# Fitting a minibinder to an ACT domain-containing protein

Our target is an ACT domain-containing protein from a Bacteroidales bacterium. The site lies mostly on its beta strands, where hydrophobic side chains sit beside polar and charged ones.

Here is the target: MLHQISIFIENKPGTLHETLGIIKQENLQIVASSISDTAEYGIYRVITQDPQAAYEALKKHSLTMIMSEVLAISLVNVVGTAADTISLFTQEGLNIEYLYSFMWHQNGILIMRTNDQDKAMEIVRKHQLHCLESADLKF

And here is our starting minibinder, 69 residues long: GPPQLTARRRGDEISILDEDGNEIDVRFTPVSDDVLRFEYEGYRYPVLVRDAPATVEYSIAPKSRVDDQ

Backbone model:
């Protein structure tokens, strides 16, 4: 699994820009990011190469943020669609809390958070899916 | 100025710790399925729920002062 940092963003003009400015100030390199936005707030989710160092650097700023584990599934050599891959988890009764994707070295990577990450890893092993770890994110 | 606090999740329970690690009594107001909010010492604090692991402690930061209702 990878570690992700989730940052609360107020839904006001300039708040995402301010958060991105802090990330730049701390010289953090973003591998992938996603924003979930509502009328009242947003959640900015980031994958970085060194998530513990990134969390400690960001902690010095007045941010509401959390580090959590997410599945990172390489879609290389996977038969079928991303939807077929996702169905392997939902058929086992898992709730998918959120997902997003990005390209890494020309391979599609699916990021997934479920309600039971240990069971999600069992499904990964059962179906021989390729799950990325932090060492795989070398630039 | 207002302090950063710590949110602690253990299963379905969320508690709030002050700067000294002491649990403080707060009243949560739901914003959504993903986010709770509480007021402490005149400031509003958001709390991430869906992104929180079942067992975790994490930083929460105050936002603007509470608006009058």
């Amino acid at each position: 699994m990878l570690h992700q940092i989730s940052i609360f963003i107020e839904n006001k003009p300039g708040t995402l820009h301010e958060t991105l400015g802090i990330i730049k100030q701390e010289n953090l390199q973003i591998v992938a990011s996603s924003i979930s936005d509502t009328a009242e707030y947003g959640i900015y989710r980031v994958i970085t190469q060194d998530p513990q160092a990134a969390y400690e650097a960001l902690k010095k700023h007045s941010l509401t943020m959390i580090m959590s584990e997410v599945l990172a599934i390489s879609l290389v050599n996977v038969v079928g669609t991303a939807a077929d891959t996702i169905s392997l988890f939902t058929q086992e009764g898992l709730n998918i809390e959120y997902l997003y994707s990005f390209m890494w070295h020309q391979n599609g990577i699916l990021i997934m958070r479920t309600n039971d990450q240990d069971k999600a890893m069992e499904i990964v092993r059962k179906h021989q899916l390729h799950c990325l770890e932090s060492a795989d994110l070398k630039f | 100025g207002p302090p950063q606090l710590t949110a602690r999740r253990r299963g379905d329970e969320i508690s709030i710790l002050d700067e000294d690690g002491n649990e403080i009594d707060v009243r949560f107001t739901p914003v959504s399925d993903d986010v709770l909010r509480f007021e402490y010492e005149g400031y509003r604090y958001p709390v991430l729920v869906r992104d929180a692991p079942a067992t975790v402690e994490y930083s929460i930061a105050p936002k603007s002062r509470v608006d009058d209702q």

All structures and binding outcomes here are computed, with no experiment behind them. Each design makes substitutions in the running best binder and is compared with it.

## 1. L to Y at position 48

Binder L48, on a strand, rests against target S6, F8, I43, T64, M65 and I66. As a result of this substitution, much of the predicted affinity is lost. No reliable binding pose emerges, suggesting that tyrosine is too large for this patch. We keep leucine.

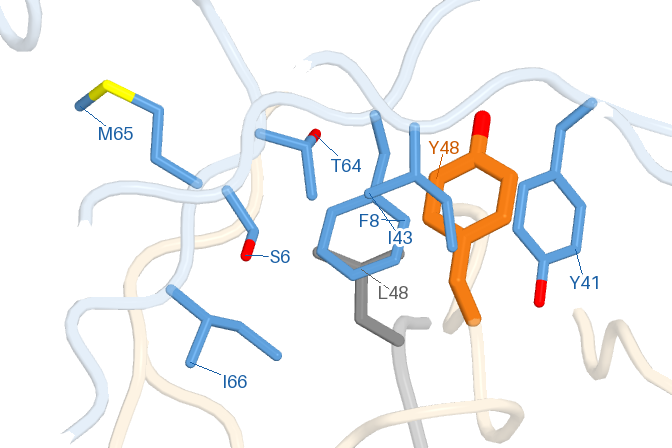
L to Y at position 48, with the old side chain gray, the new one orange, and target residues including F8, I43 and I66 blue. Throughout, dashed lines are the polar contacts of just the one model drawn; the discussion ignores those that don't recur across predictions.

## 2. A to L at position 61

Binder A61, in a loop, touches target S62 and L63, and its backbone hydrogen-bonds to T64. For the leucine variant, predicted affinity stays about level. Leucine makes the same contacts, so its bulk seems to add little. Elsewhere, binder D34 trades target Y41 for S36 and R45. Alanine stays.

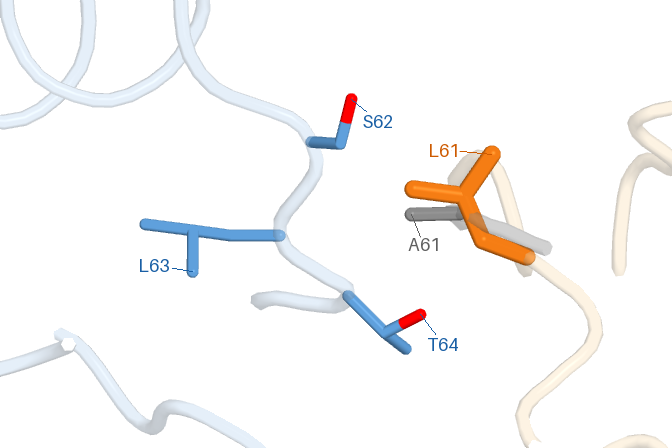
A to L at position 61, beside target S62, L63 and T64.

## 3. A to Y at position 61

Now tyrosine replaces that alanine beside target S62, L63 and T64. With it, the binder is expected to bind more tightly, and this becomes the running best. The local contacts are unchanged, though a ring may cover them better. Binder D34 gains target S36, I43 and R45, but it also reaches S36 and R45 in the leucine variant, so those alone cannot explain the gain.

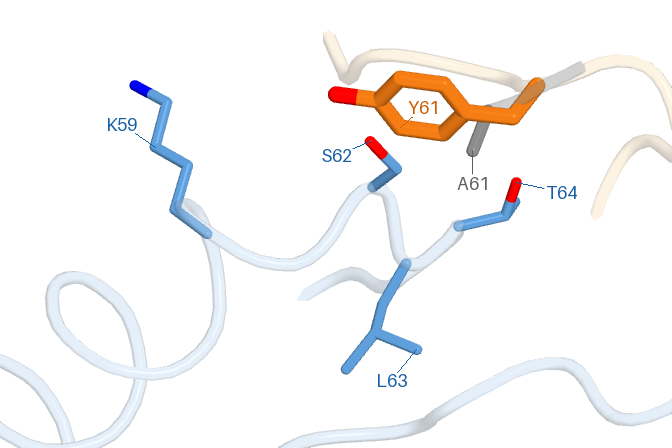
A to Y at position 61, beside target K59, S62, L63 and T64.

## 4. D to L at position 51

Binder D51, in a loop, hydrogen-bonds to target Q4 and S6, forms a salt bridge with R45 and touches I66, while its backbone bonds to S68. We modify the binder with leucine, and its predicted affinity falls sharply. The pose becomes uncertain, probably because a hydrocarbon side chain cannot satisfy those polar partners. We keep aspartate.

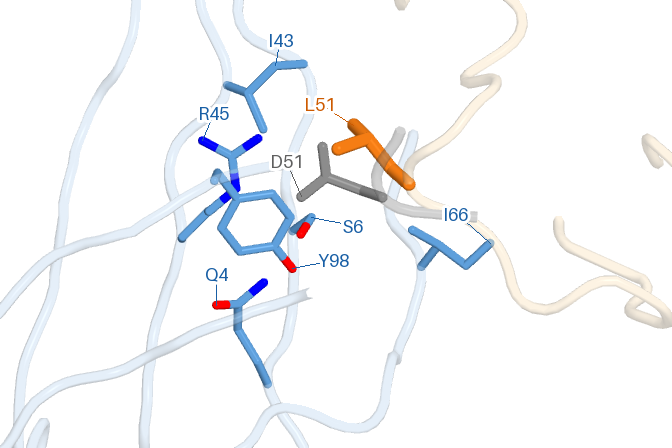
D to L at position 51, near target Q4, S6 and R45.

## 5. D to N at position 51

Asparagine offers target Q4, S6 and R45 roughly the shape of aspartate, without the charge. This variant's predicted affinity drops steeply. With no dependable pose we can only infer why, but the negative charge facing target R45 appears to matter. Aspartate stays.

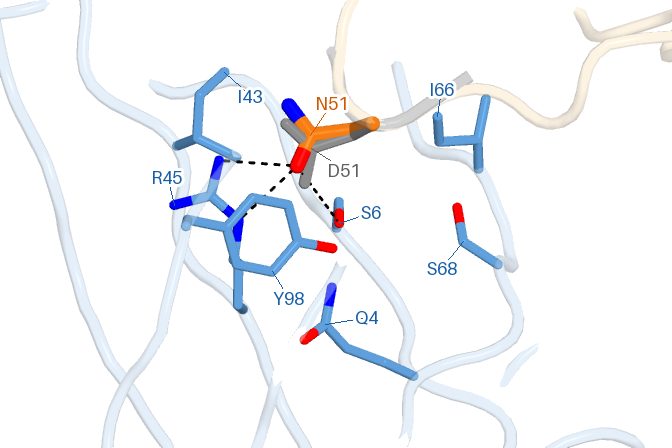
D to N at position 51, near target Q4, S6, R45 and S68.

## 6. I to L at position 60

Binder I60, on a strand, leans on target T64. The sequence containing leucine is predicted to bind more loosely. Leucine only grazes that threonine, and binder P46 loses it too. Isoleucine branches nearer the backbone, which may fill this spot better, and we retain it.

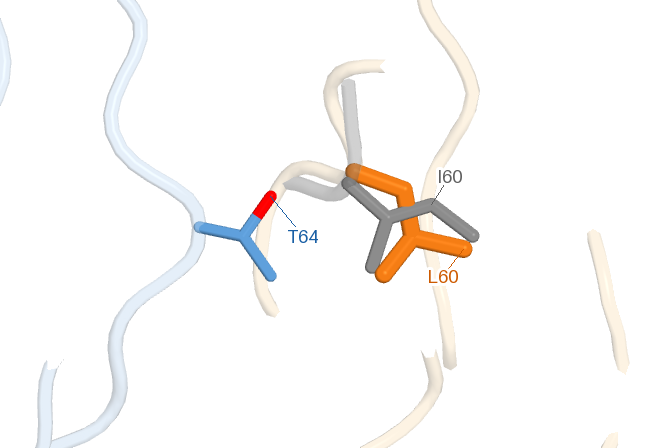
I to L at position 60, beside target T64.

## 7. D to V at position 51

Here a small, branched valine replaces the aspartate that bonds to target Q4, S6 and R45. As a result, a great deal of predicted affinity is lost. The binder cannot be placed with confidence, which again fits a need for the carboxylate. We keep aspartate.

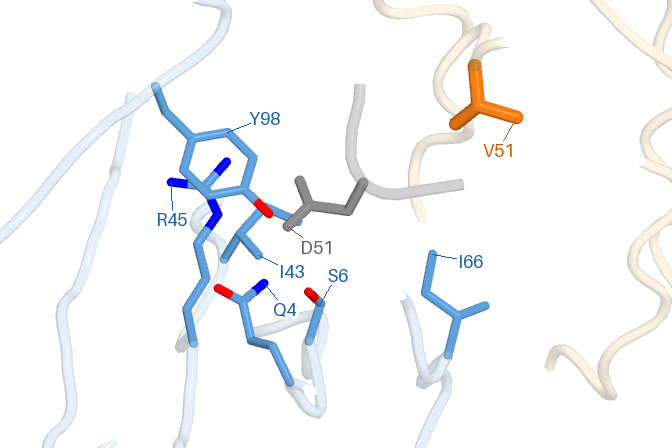
D to V at position 51, laid onto the earlier design's pose near target Q4, S6 and R45.

## 8. V to P at position 31, S to T at 59, Y to S at 61, K to I at 63

Binder V31 touches target Y41, and binder S59 brushes target L63 through M65. Binder Y61 meets target S62 through T64, and binder K63 meets target F8 and E10. For this variant, predicted affinity falls.

Proline has no steady contact, threonine remains marginal, serine swaps packing against target L63 for a hydrogen bond, and isoleucine keeps lysine's partners. Binder D34 also loses target S36 and R45. We cannot blame any single substitution, and none is kept.

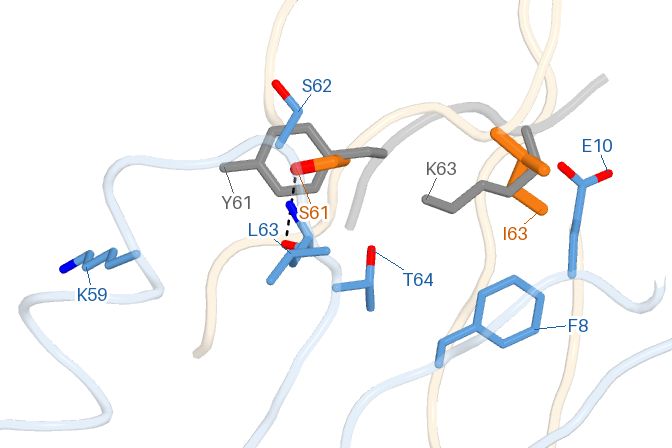
Y to S at position 61 and K to I at 63, near target F8, E10, S62, L63 and T64.

## 9. V to Q at position 31, D to A at 51, A to G at 52, Y to W at 58

Binder V31 touches target Y41, and binder D51 holds its polar network. Binder A52 skims target I66 and R113, while binder Y58 covers target T64 and I66. With these substitutions, the binder is expected to bind far less tightly. There is no trustworthy pose. Losing aspartate is the natural suspect, though the other substitutions may contribute. We discard all four.

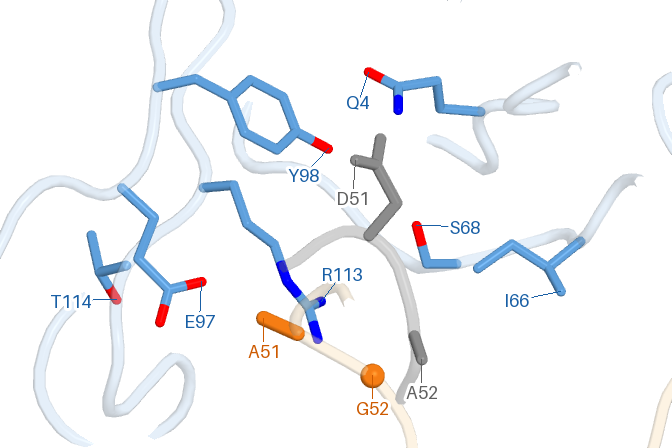
D to A at position 51 and A to G at 52, laid onto the earlier design's pose near target Q4, I66, S68 and R113.

## 10. S to P at position 32

Binder S32, on a strand, just reaches target T38. We put in proline, and predicted affinity falls. Proline grazes target T38 and Y41, while binder V35 loses target I43 and binder D51 loses its bond to target Q4. Proline's constrained backbone may distort the strand. Serine stays.

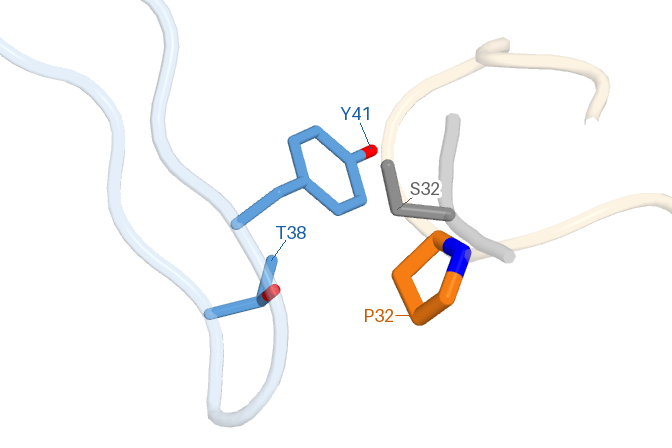
S to P at position 32, near target T38 and Y41.

## 11. R to I at position 37

Binder R37, on a strand, forms a salt bridge with target E40 and lies against Y41. The isoleucine variant's predicted affinity increases, making it the running best. The salt bridge goes, but contact with target Y41 remains. Perhaps a compact, strand-favoring hydrophobe suits that ring well enough to outweigh the charge pair.

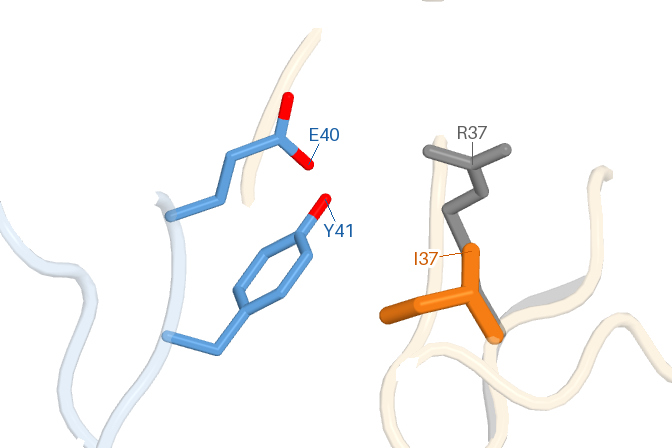
R to I at position 37, beside target E40 and Y41.

## 12. A to V at position 52

Binder A52, in a loop, lightly contacts target I66 and R113. The sequence containing valine is predicted to bind more loosely. Valine brushes only target R113, and binder D51 loses its packing against target I66, so the added bulk may displace the loop. We keep alanine.

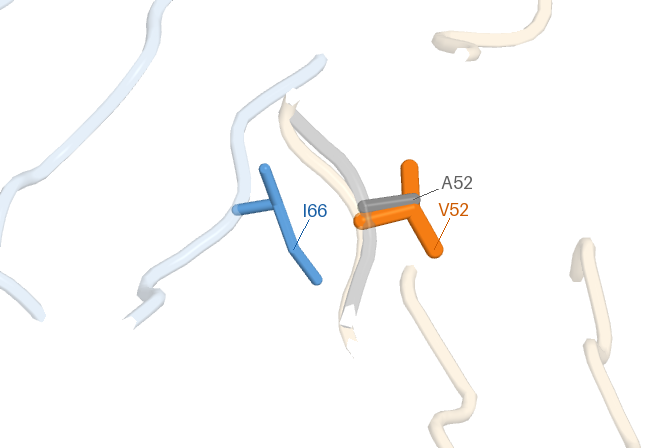
A to V at position 52, near target I66.

## 13. P to Y at position 53

In the same loop, binder P53 rests on target S68. As a result of the substitution, predicted affinity suffers a large loss. Tyrosine reaches target R113 as well as S68, but binder L48 loses target I43 and binder D51 loses target I66. Proline may help shape this loop, and it stays.

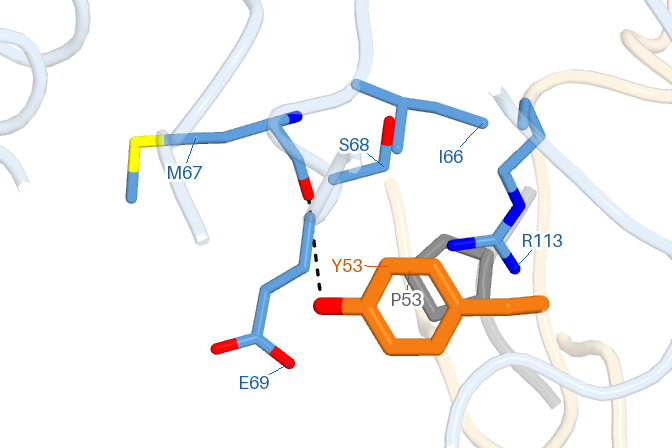
P to Y at position 53, near target I66, S68 and R113.

## 14. P to A at position 30, V to A at 31, T to E at 55, K to I at 63

Binder P30 and T55 have no consistent target partners. Binder V31 touches target Y41, and binder K63 touches target F8 and E10. For this variant, predicted affinity rises, and all four substitutions enter the running best.

Positions 30 and 55 remain off the interface, binder A31 still meets target Y41, and binder I63 adds that ring to lysine's contacts. This packing may help, but the same isoleucine appears in design 8, and nothing isolates its effect.

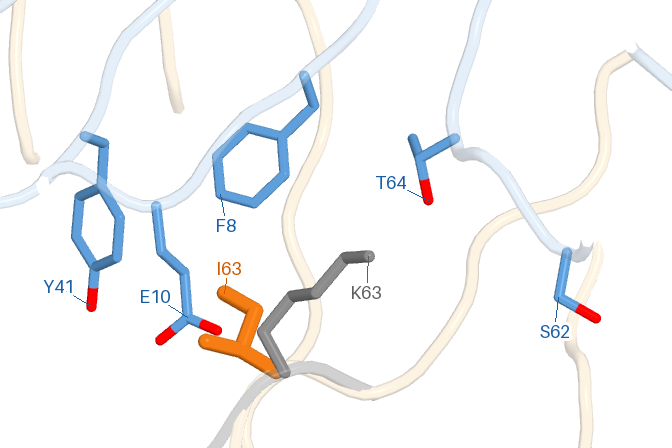
K to I at position 63, near target F8, E10 and Y41.

## 15. V to R at position 35, R to H at 50, A to V at 52, I to L at 63

Binder V35 touches target F8, and binder R50 hydrogen-bonds to the backbone of target E97. Binder A52 skims target I66 and R113, while binder I63 spans target F8, E10 and Y41. With these substitutions, the binder is expected to bind much less tightly.

Binder R35 gains hydrogen bonds but approaches the positive target R45. Positions 35 and 63 both lose target F8, and histidine loses the backbone bond, although valine gains contacts. Repulsion and lost packing are plausible causes that we cannot separate. Nothing is kept.

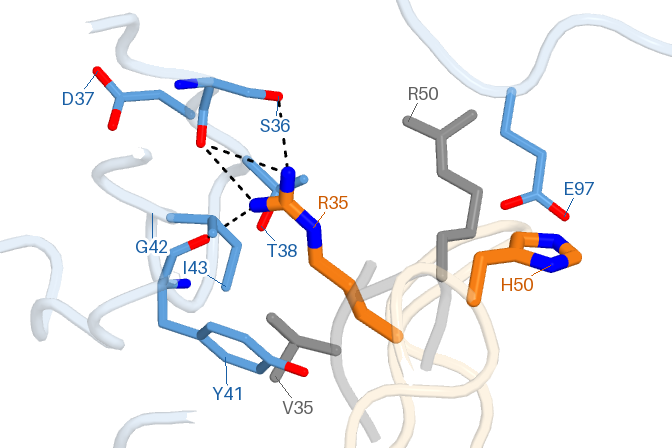
V to R at position 35 and R to H at 50, near target S36, Y41, I43 and E97.

## 16. R to M at position 44

Binder R44, on a strand, only grazes target Y41. We introduce methionine, and predicted affinity holds roughly steady. Methionine finds no lasting contact, suggesting a peripheral position. Arginine stays.

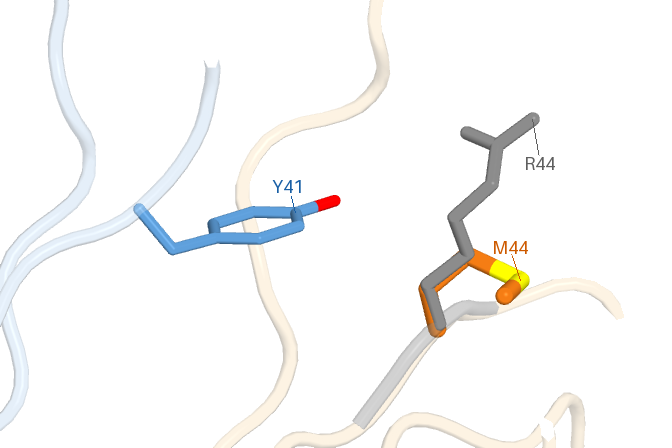
R to M at position 44, near target Y41.

## 17. L to H at position 48

Binder L48 now sits against target F8, I43 and I66. The histidine variant's predicted affinity is about maintained. Histidine keeps those partners, adds target S6 and hydrogen-bonds to the backbone of T64. Being smaller than tyrosine, it may fit, with the bond offsetting the cost of burying a polar ring. We retain leucine.

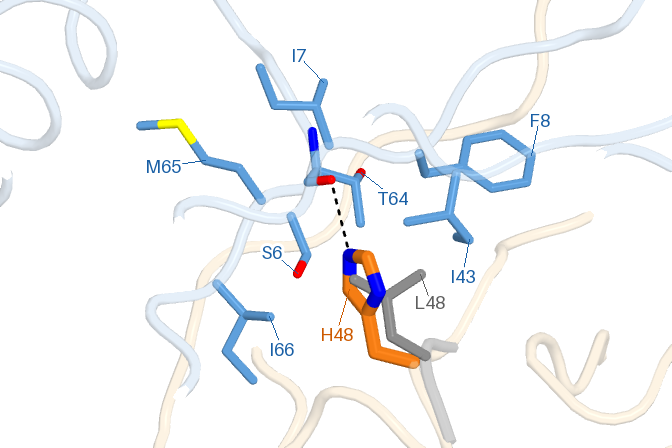
L to H at position 48, among target S6, F8, I43, T64 and I66.

## What this target wants

Design 14 is the overall best, predicted to bind far better than the start. It carries A30, A31, I37, E55, Y61 and I63.

Its sequence is: GPPQLTARRRGDEISILDEDGNEIDVRFTAASDDVLIFEYEGYRYPVLVRDAPAEVEYSIYPISRVDDQ

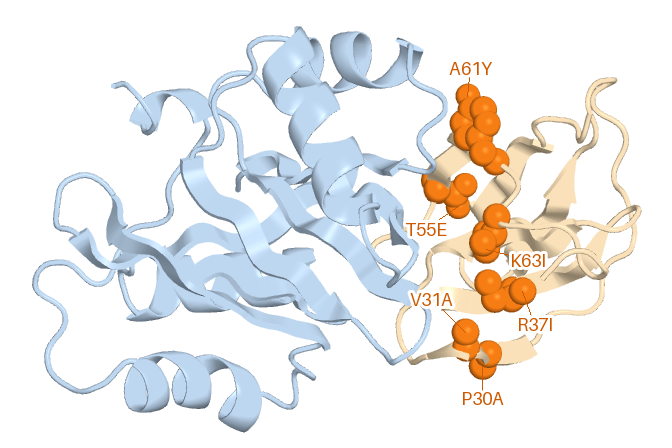
The final complex, with the target pale blue, the binder pale orange and side chains that differ from the start as orange spheres.

So what do the predictions favor? They favor aspartate at binder position 51, facing target Q4, S6 and R45, with alanine and proline following it. At position 48, leucine or histidine suits target F8, I43 and I66.

Around these, they favor isoleucine at 37 against target Y41, isoleucine at 60 against target T64, and tyrosine at 61 over target S62 and L63. Binder A31, V35, P46, Y58 and I63 add packing, and binder D34 and R50 add polar bonds, though none of these is tested alone.

The predictions argue against neutral replacements at 51, tyrosine at 48 or 53, valine at 52, proline at 32 and leucine at 60. More tentatively, they discourage bringing further positive charge near target R45.